The target was a bacterial histidine phosphotransfer (HPt) domain, a type of helical module that relays phosphoryl groups in signaling. The site lay on its helices and their adjoining loops, and the binder was an antibody Fv with a heavy chain (HC) and a light chain (LC).

Target sequence: MEWVDRKVLQQLAEDIGPDMLPVVIAVFIEEVGEQLSQLRPLYEQGEWEALARVAHSMKSSCGSYGAMTSYQQVMALEMASKQADVAEAERQLQLLEASLPQVLAFLTDYQ

Starting Fv: VH: DVQLQESGPGLVKPSQSLSLTCTVTGYSITRNYFLNWIRQFPGNKLEWMGYIINDEIINYNPSLKSRISITRDTSKNQFFLQLNSVTTEDTATYYCAIYESYTYYWGQGTLVTVSA VL: DIVLTQSPTIMSVSPGEKVTLTCSASSSSIGSYLYWYQQKPGSSPKVWIYSASKLASGVPARFSGSGSGTSYSLTISSMEAEDAASYFCLQIFNSPKTFGGGTKLELK

Predicted starting complex, target first:
Amino acid sequence: MEWVDRKVLQQLAEDIGPDMLPVVIAVFIEEVGEQLSQLRPLYEQGEWEALARVAHSMKSSCGSYGAMTSYQQVMALEMASKQADVAEAERQLQLLEASLPQVLAFLTDYQ
Amino acid sequence: DVQLQESGPGLVKPSQSLSLTCTVTGYSITRNYFLNWIRQFPGNKLEWMGYIINDEIINYNPSLKSRISITRDTSKNQFFLQLNSVTTEDTATYYCAIYESYTYYWGQGTLVTVSA
Amino acid sequence: DIVLTQSPTIMSVSPGEKVTLTCSASSSSIGSYLYWYQQKPGSSPKVWIYSASKLASGVPARFSGSGSGTSYSLTISSMEAEDAASYFCLQIFNSPKTFGGGTKLELK
Repeated sequence: MEWVDRKVLQQLAEDIGPDMLPVVIAVFIEEVGEQLSQLRPLYEQGEWEALARVAHSMKSSCGSYGAMTSYQQVMALEMASKQADVAEAERQLQLLEASLPQVLAFLTDYQ
Repeated sequence: DVQLQESGPGLVKPSQSLSLTCTVTGYSITRNYFLNWIRQFPGNKLEWMGYIINDEIINYNPSLKSRISITRDTSKNQFFLQLNSVTTEDTATYYCAIYESYTYYWGQGTLVTVSA
Repeated sequence: DIVLTQSPTIMSVSPGEKVTLTCSASSSSIGSYLYWYQQKPGSSPKVWIYSASKLASGVPARFSGSGSGTSYSLTISSMEAEDAASYFCLQIFNSPKTFGGGTKLELK
């Protein structure tokens, strides 16, 4: 399974210049890594509105970098959070805790 | 050890603002902790007032939303409560607390009396 | 707001007796987002039970928590003198987070 669509990254490099791609990837890795670390505590604290907001931001980021599996998972987490669907939110959170580290590892090595 | 200590004036006049500081030692508040204020009224009723994680994720009790502000200063490892337009009904023991992994680290509490 | 009602307000129990404290919720949606706090006079509250049924670190095994839907309980299998305290339930499922009114547990 490829965690990141290389065509999306290639298009991004063409759009911003190849020299800028490592810079924006580094920002993505730091920002998404921090957001991932917030998801479990927000879920634990029943902070559904905040959880939905963080998931929404992560959805935009994942889509922009071609991380489409994680994109679908944060979209489902956002929807579950808006509904306070505890079981679905935990299911998607577990999936993200498995998938996002793989996305970050892929992007770390992409250069 | 995580330790929290509340500080501020113990007496505030009606219509003024109540300002408290929570000083944290043993952990950095930049680690995205839930930084909470809770108060306990005479008669022991507890009320959650709000929390801040960072400057973008803040949650206030709706009953206080027009009067409350919670802020932090990461360089001093402190976070703050401001409650505006106080009345005698705001007399309580005020606690700061930090959430981590299904537990809360509480300060010892500080009594604030609102009286003319 | 989710209202938590604790009964009784005060309970006196002899050493060795089983104790059951109850917390009734105005909503069935809380699930496991329920805490129990213990507070002794002059001290801040301490997390005693989290996730409705899990004991906080250092809590004696004679304590247990149970419940779901609208009914939650804290049980002490055999009352000891050190268990005399006030106990509060807290729901964190929905904002604002709300506490029950508390039960003061006294030793006879």

All structures and binding outcomes were predicted from modeled complexes, not measured. Each mutant was compared with the parent, the best design at that point. Numbering is sequential along each chain, and residues without an HC or LC label belong to the target.

## Mutant 1: HC 104

Asparagine in place of HC Tyr104 was predicted to make binding suffer greatly. The tyrosine, in CDR-H3, had hydrogen-bonded to Gln45. Asparagine is also polar but much shorter, and may have failed to fill the space. The mutant could not be placed reliably on the target, leaving its contacts unknown.

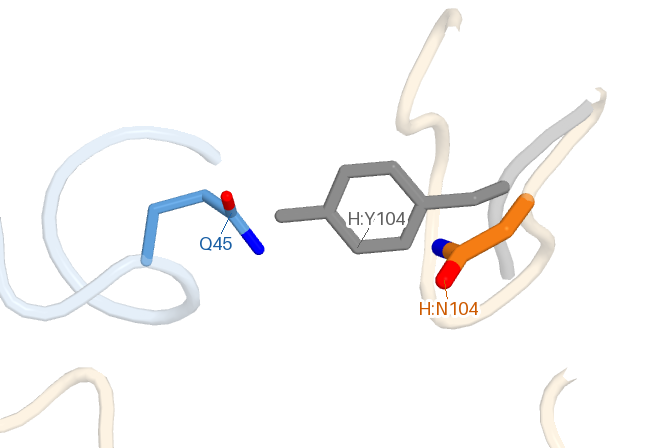
Asparagine (orange) in place of HC Tyr104 (gray), overlaid on the parent's pose beside target Gln45 (blue). Each close-up shows one of several predicted models, with close polar atoms joined by dashes; some don't hold up in repeat predictions, and the text doesn't count them.

## Mutant 2: HC 32

The mutant with isoleucine in place of HC Asn32 was predicted to bind less strongly. This CDR-H1 asparagine had hydrogen-bonded to Glu34, which a hydrocarbon side chain cannot do. The mutant's pose was uncertain, but the result suggested a preference for polarity here.

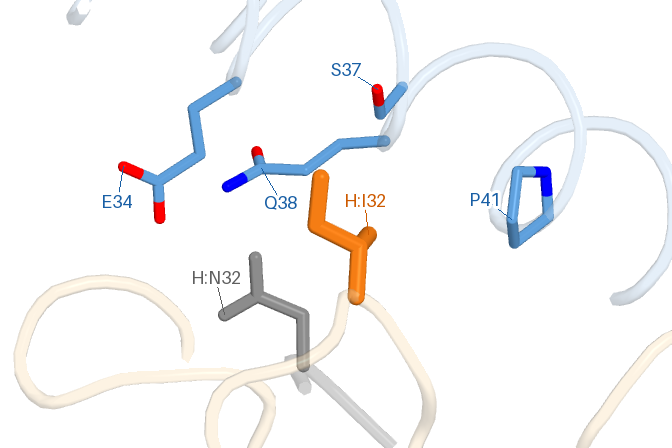
Isoleucine in place of HC Asn32, with Glu34, Ser37, Gln38 and Pro41.

## Mutant 3: HC 53

Phenylalanine in place of HC Ile53 strongly favored predicted binding. From CDR-H2, isoleucine had only grazed Leu42, whereas the ring lay against Gln38, Pro41 and Leu42. HC Ile57 also gained contact with Leu42. Covering this largely nonpolar patch probably explained the gain, and the mutant became the parent.

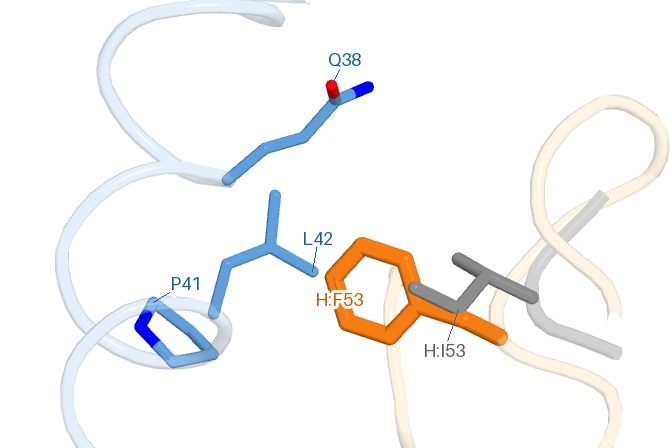
Phenylalanine in place of HC Ile53, with Gln38, Pro41 and Leu42.

## Mutant 4: HC 53, HC 101 and LC 93

With valine in place of HC Phe53, tyrosine in place of HC Ser101 and methionine in place of LC Phe93, the Fv was predicted to bind far more loosely. The mutations removed the ring covering Leu42, added bulk beside Glu44 and replaced the ring against Trp48 and Ala84. No dependable pose emerged, and no single mutation could be blamed.

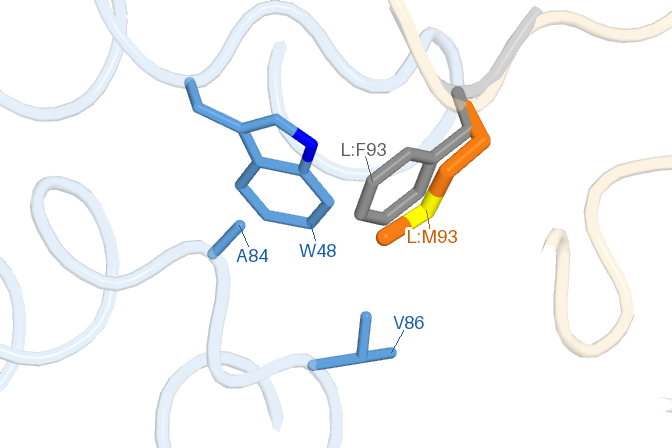
Methionine in place of LC Phe93, overlaid on the parent's pose with Trp48, Ala84 and Val86.

## Mutant 5: LC 35, 93 and 97

Serine in place of LC Tyr35, tryptophan in place of LC Phe93 and histidine in place of LC Lys97 sharply weakened predicted binding. In the parent, LC Tyr35 had brushed Gln45, while LC Lys97 formed a salt bridge with Glu47 and a hydrogen bond to the Gln45 backbone. Shorter, mostly uncharged histidine would replace lysine poorly, but with simultaneous changes and an uncertain pose, the cause stayed open.

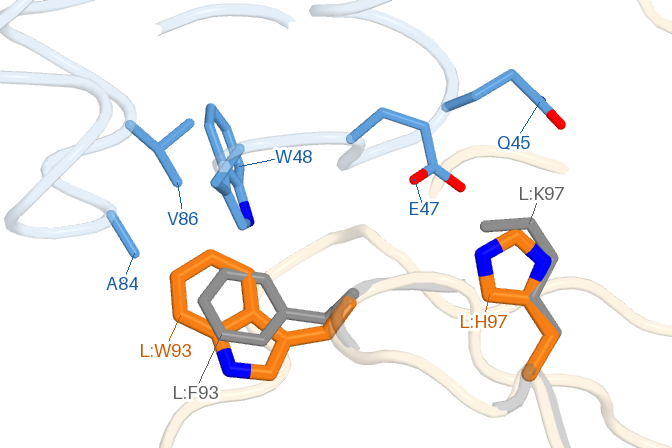
Tryptophan in place of LC Phe93 and histidine in place of LC Lys97, overlaid on the parent's pose with Gln45, Glu47, Trp48, Ala84 and Val86.

## Mutant 6: LC 33

The mutant with asparagine in place of LC Tyr33 was computed to bind much less strongly. This CDR-L1 tyrosine had rested against Glu44, Gly46, Trp48 and Val86 and hydrogen-bonded to the Tyr43 backbone. Asparagine only skimmed Glu44 and Val86, apparently too small to cover that surface.

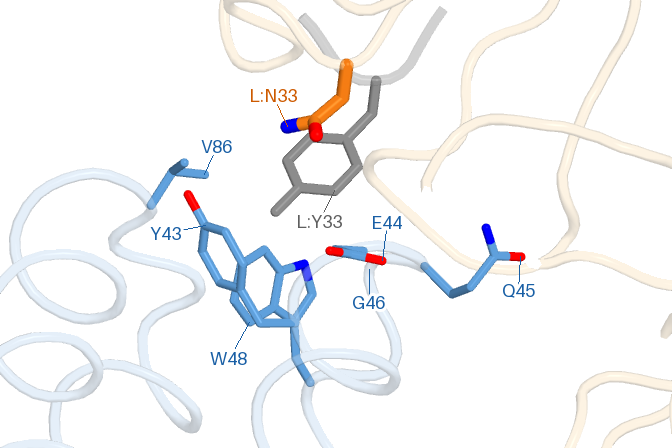
Asparagine in place of LC Tyr33, with Tyr43 through Gly46, Trp48 and Val86.

## Mutant 7: HC 34

Applied to the parent, valine in place of HC Phe34 heavily disfavored predicted binding. The CDR-H1 ring had spanned Pro41, Leu42, Gln45 and Glu47, while valine reached only Gln45. A short side chain branching close to the backbone may have fitted this spot poorly.

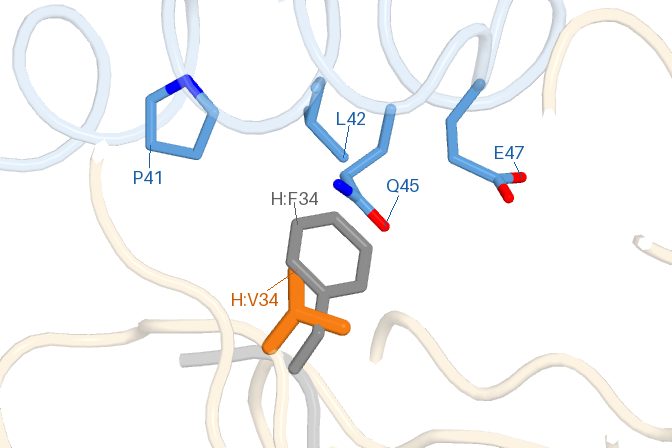
Valine in place of HC Phe34, with Pro41, Leu42, Gln45 and Glu47.

## Mutant 8: LC 33

After serine was put in place of LC Tyr33, the Fv was expected to bind more loosely. Serine kept no lasting contact with the target, again suggesting a need for the ring's broad face. The contacts did not explain why it fared less badly than asparagine.

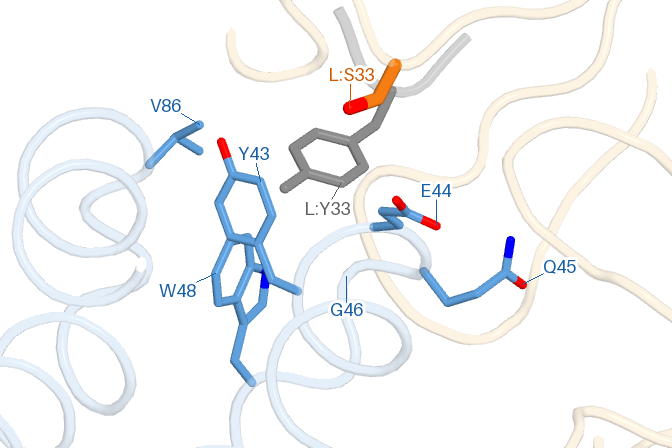
Serine in place of LC Tyr33, with Tyr43 through Gly46, Trp48 and Val86.

## Mutant 9: HC 53

Predicted binding suffered badly with asparagine in place of HC Phe53. The small polar residue lost the packing against Gln38, Pro41 and Leu42, and a new hydrogen bond from HC Asn32 to Ser37 did not compensate. This supported the value of a large nonpolar side chain here.

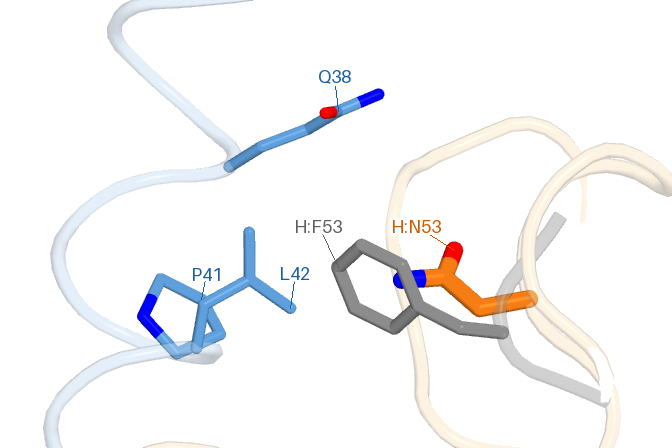
Asparagine in place of HC Phe53, with Gln38, Pro41 and Leu42.

## Mutant 10: HC 32

The mutant with aspartate in place of HC Asn32 was predicted to bind about as strongly as the parent, which was retained. Asparagine had bonded to Glu34 and leaned on Gln38; aspartate hydrogen-bonded to Gln38 instead. Set beside the isoleucine result, this suggested that a small polar residue sufficed even when its partner changed.

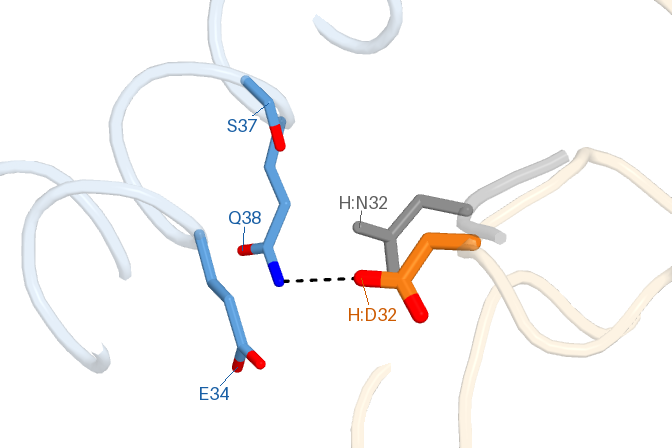
Aspartate in place of HC Asn32, with Glu34, Ser37 and Gln38.

## Mutant 11: LC 93

Asparagine in place of LC Phe93 was roughly neutral for predicted binding and was not kept. The CDR-L3 phenylalanine had packed against Trp48 and Ala84, with a backbone hydrogen bond to Trp48. Asparagine gave up the packing but still bonded to Trp48, so this ring appeared dispensable.

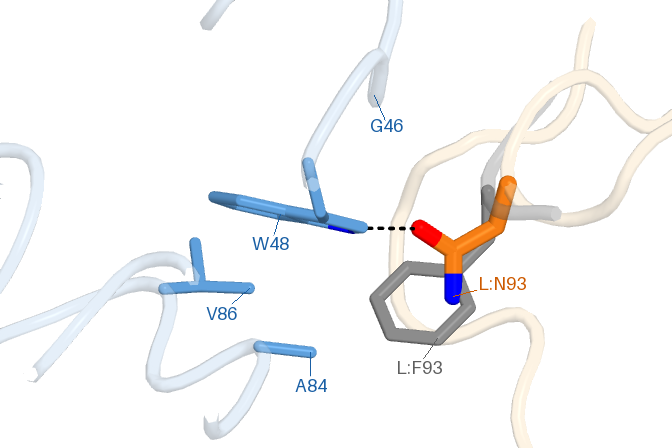
Asparagine in place of LC Phe93, with Gly46, Trp48, Ala84 and Val86.

## Mutant 12: LC 95

With asparagine in place of LC Ser95, the Fv was predicted to bind more tightly. This CDR-L3 serine had made no persistent contact, but the longer amide reached Glu47 and hydrogen-bonded to it. A carboxylate can accept several donors, which probably made the addition useful. This mutant became the parent.

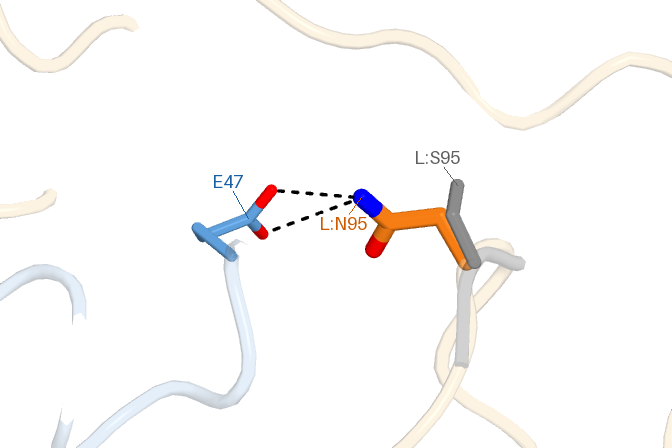
Asparagine in place of LC Ser95, with Glu47.

## Mutant 13: LC 33

Predicted binding was essentially unaffected by phenylalanine in place of LC Tyr33. The hydrogen bond to the Tyr43 backbone disappeared, but the ring packed against Tyr43 and stayed on Gly46, Trp48 and Val86. The ring therefore seemed to matter more than the hydroxyl. The parent kept its tyrosine.

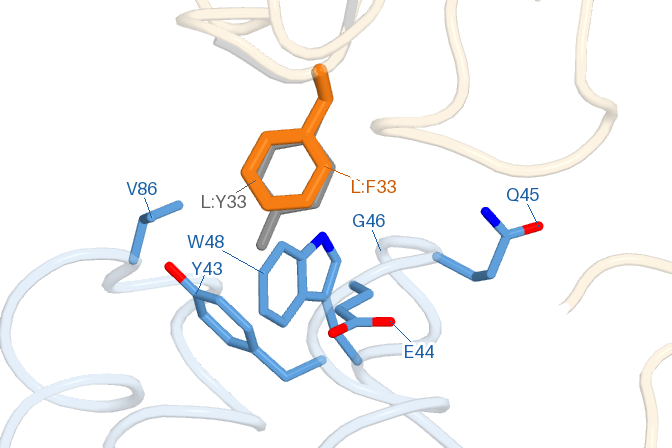
Phenylalanine in place of LC Tyr33, with Tyr43 through Gly46, Trp48 and Val86.

## Mutant 14: HC 34, 99 and 104

The mutant with leucine in place of HC Phe34, phenylalanine in place of HC Tyr99 and histidine in place of HC Tyr104 was computed to bind more strongly, and it became the parent. Yet each position lost contacts. Leucine packed only against Gln45, the tyrosines' hydrogen bonds to Glu44 and Gln45 vanished, and their replacements merely grazed Gln45.

Elsewhere, HC Ser101 gained a hydrogen bond to Glu44 and a backbone one to Gln45, and HC Tyr33 met Pro41. Contacts of HC Ile57 with Leu42, HC Asn59 with Glu47 and HC Tyr102 with Glu44 were lost. The loops may have settled into a better fit, but no mutation could be credited alone.

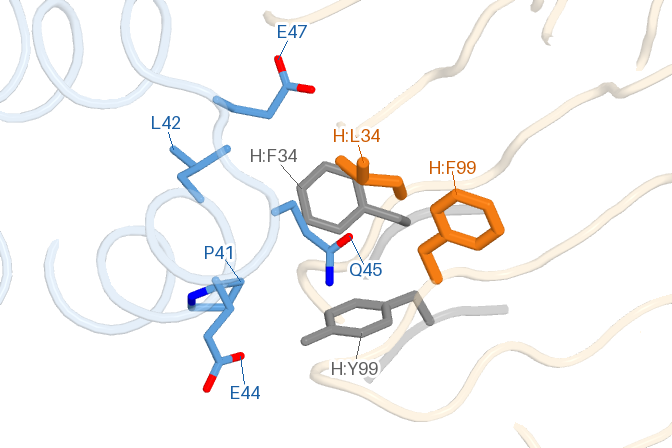
Leucine in place of HC Phe34 and phenylalanine in place of HC Tyr99, with Pro41, Leu42, Glu44, Gln45 and Glu47.

## Mutant 15: HC 34

Phenylalanine in place of HC Leu34 was about neutral for predicted binding, so leucine stayed. The ring regained Pro41, Leu42 and Glu47, and HC Ile57 returned to Leu42. Meanwhile, HC Asn32 lost Ser37, HC Tyr33 lost Pro41 and LC Tyr33 lost Gln45. Leucine thus seemed unnecessary for the preceding gain. Since valine had also touched only Gln45, contacts alone did not explain why leucine was tolerated.

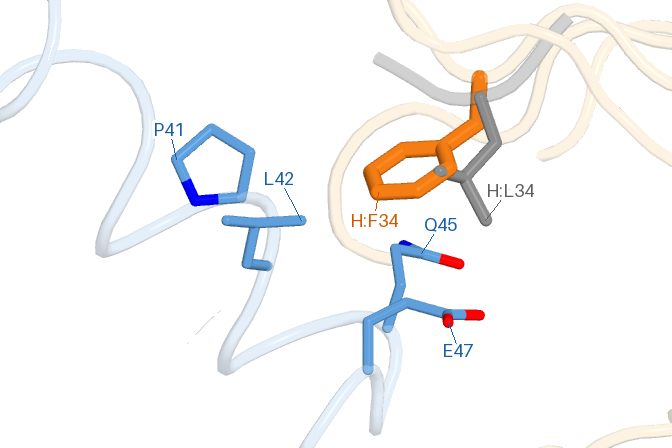
Phenylalanine in place of HC Leu34, with Pro41, Leu42, Gln45 and Glu47.

## The resulting design

The best design was mutant 14, carrying HC Leu34, HC Phe53, HC Phe99, HC His104 and LC Asn95. It had a confidently modeled interface and was predicted to bind far better than the starting Fv.

Final Fv: VH: DVQLQESGPGLVKPSQSLSLTCTVTGYSITRNYLLNWIRQFPGNKLEWMGYIFNDEIINYNPSLKSRISITRDTSKNQFFLQLNSVTTEDTATYYCAIFESYTHYWGQGTLVTVSA VL: DIVLTQSPTIMSVSPGEKVTLTCSASSSSIGSYLYWYQQKPGSSPKVWIYSASKLASGVPARFSGSGSGTSYSLTISSMEAEDAASYFCLQIFNNPKTFGGGTKLELK

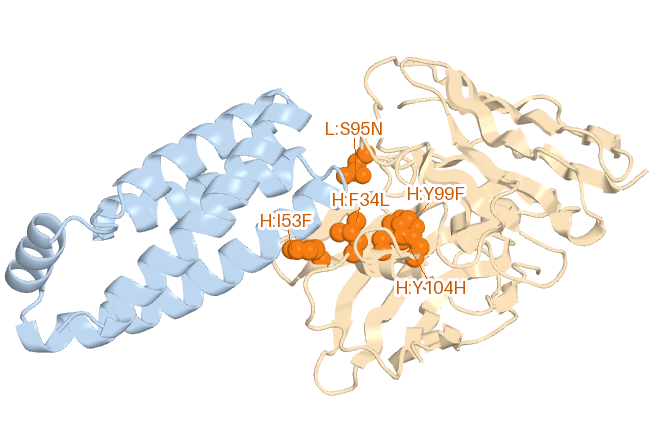
The whole final complex, with the target pale blue, the binder pale orange and side chains that differ from the start as orange spheres.

The predictions favored aromatic cover in two places: phenylalanine at HC 53 over Gln38, Pro41 and Leu42, and tyrosine or phenylalanine at LC 33 over Gly46, Trp48 and Val86. They also favored polar partners for Glu47, which was held by LC Asn95 together with HC Tyr51 and LC Lys97, though the latter two were never tested alone. HC 32 suited asparagine or aspartate, HC 34 accepted leucine or phenylalanine, and LC 93 accepted phenylalanine or asparagine. HC Phe99 and HC His104 were supported only in combination.

The choices to avoid, as modeled, were small polar residues at HC 53 or LC 33, isoleucine at HC 32, valine at HC 34 and asparagine at HC 104.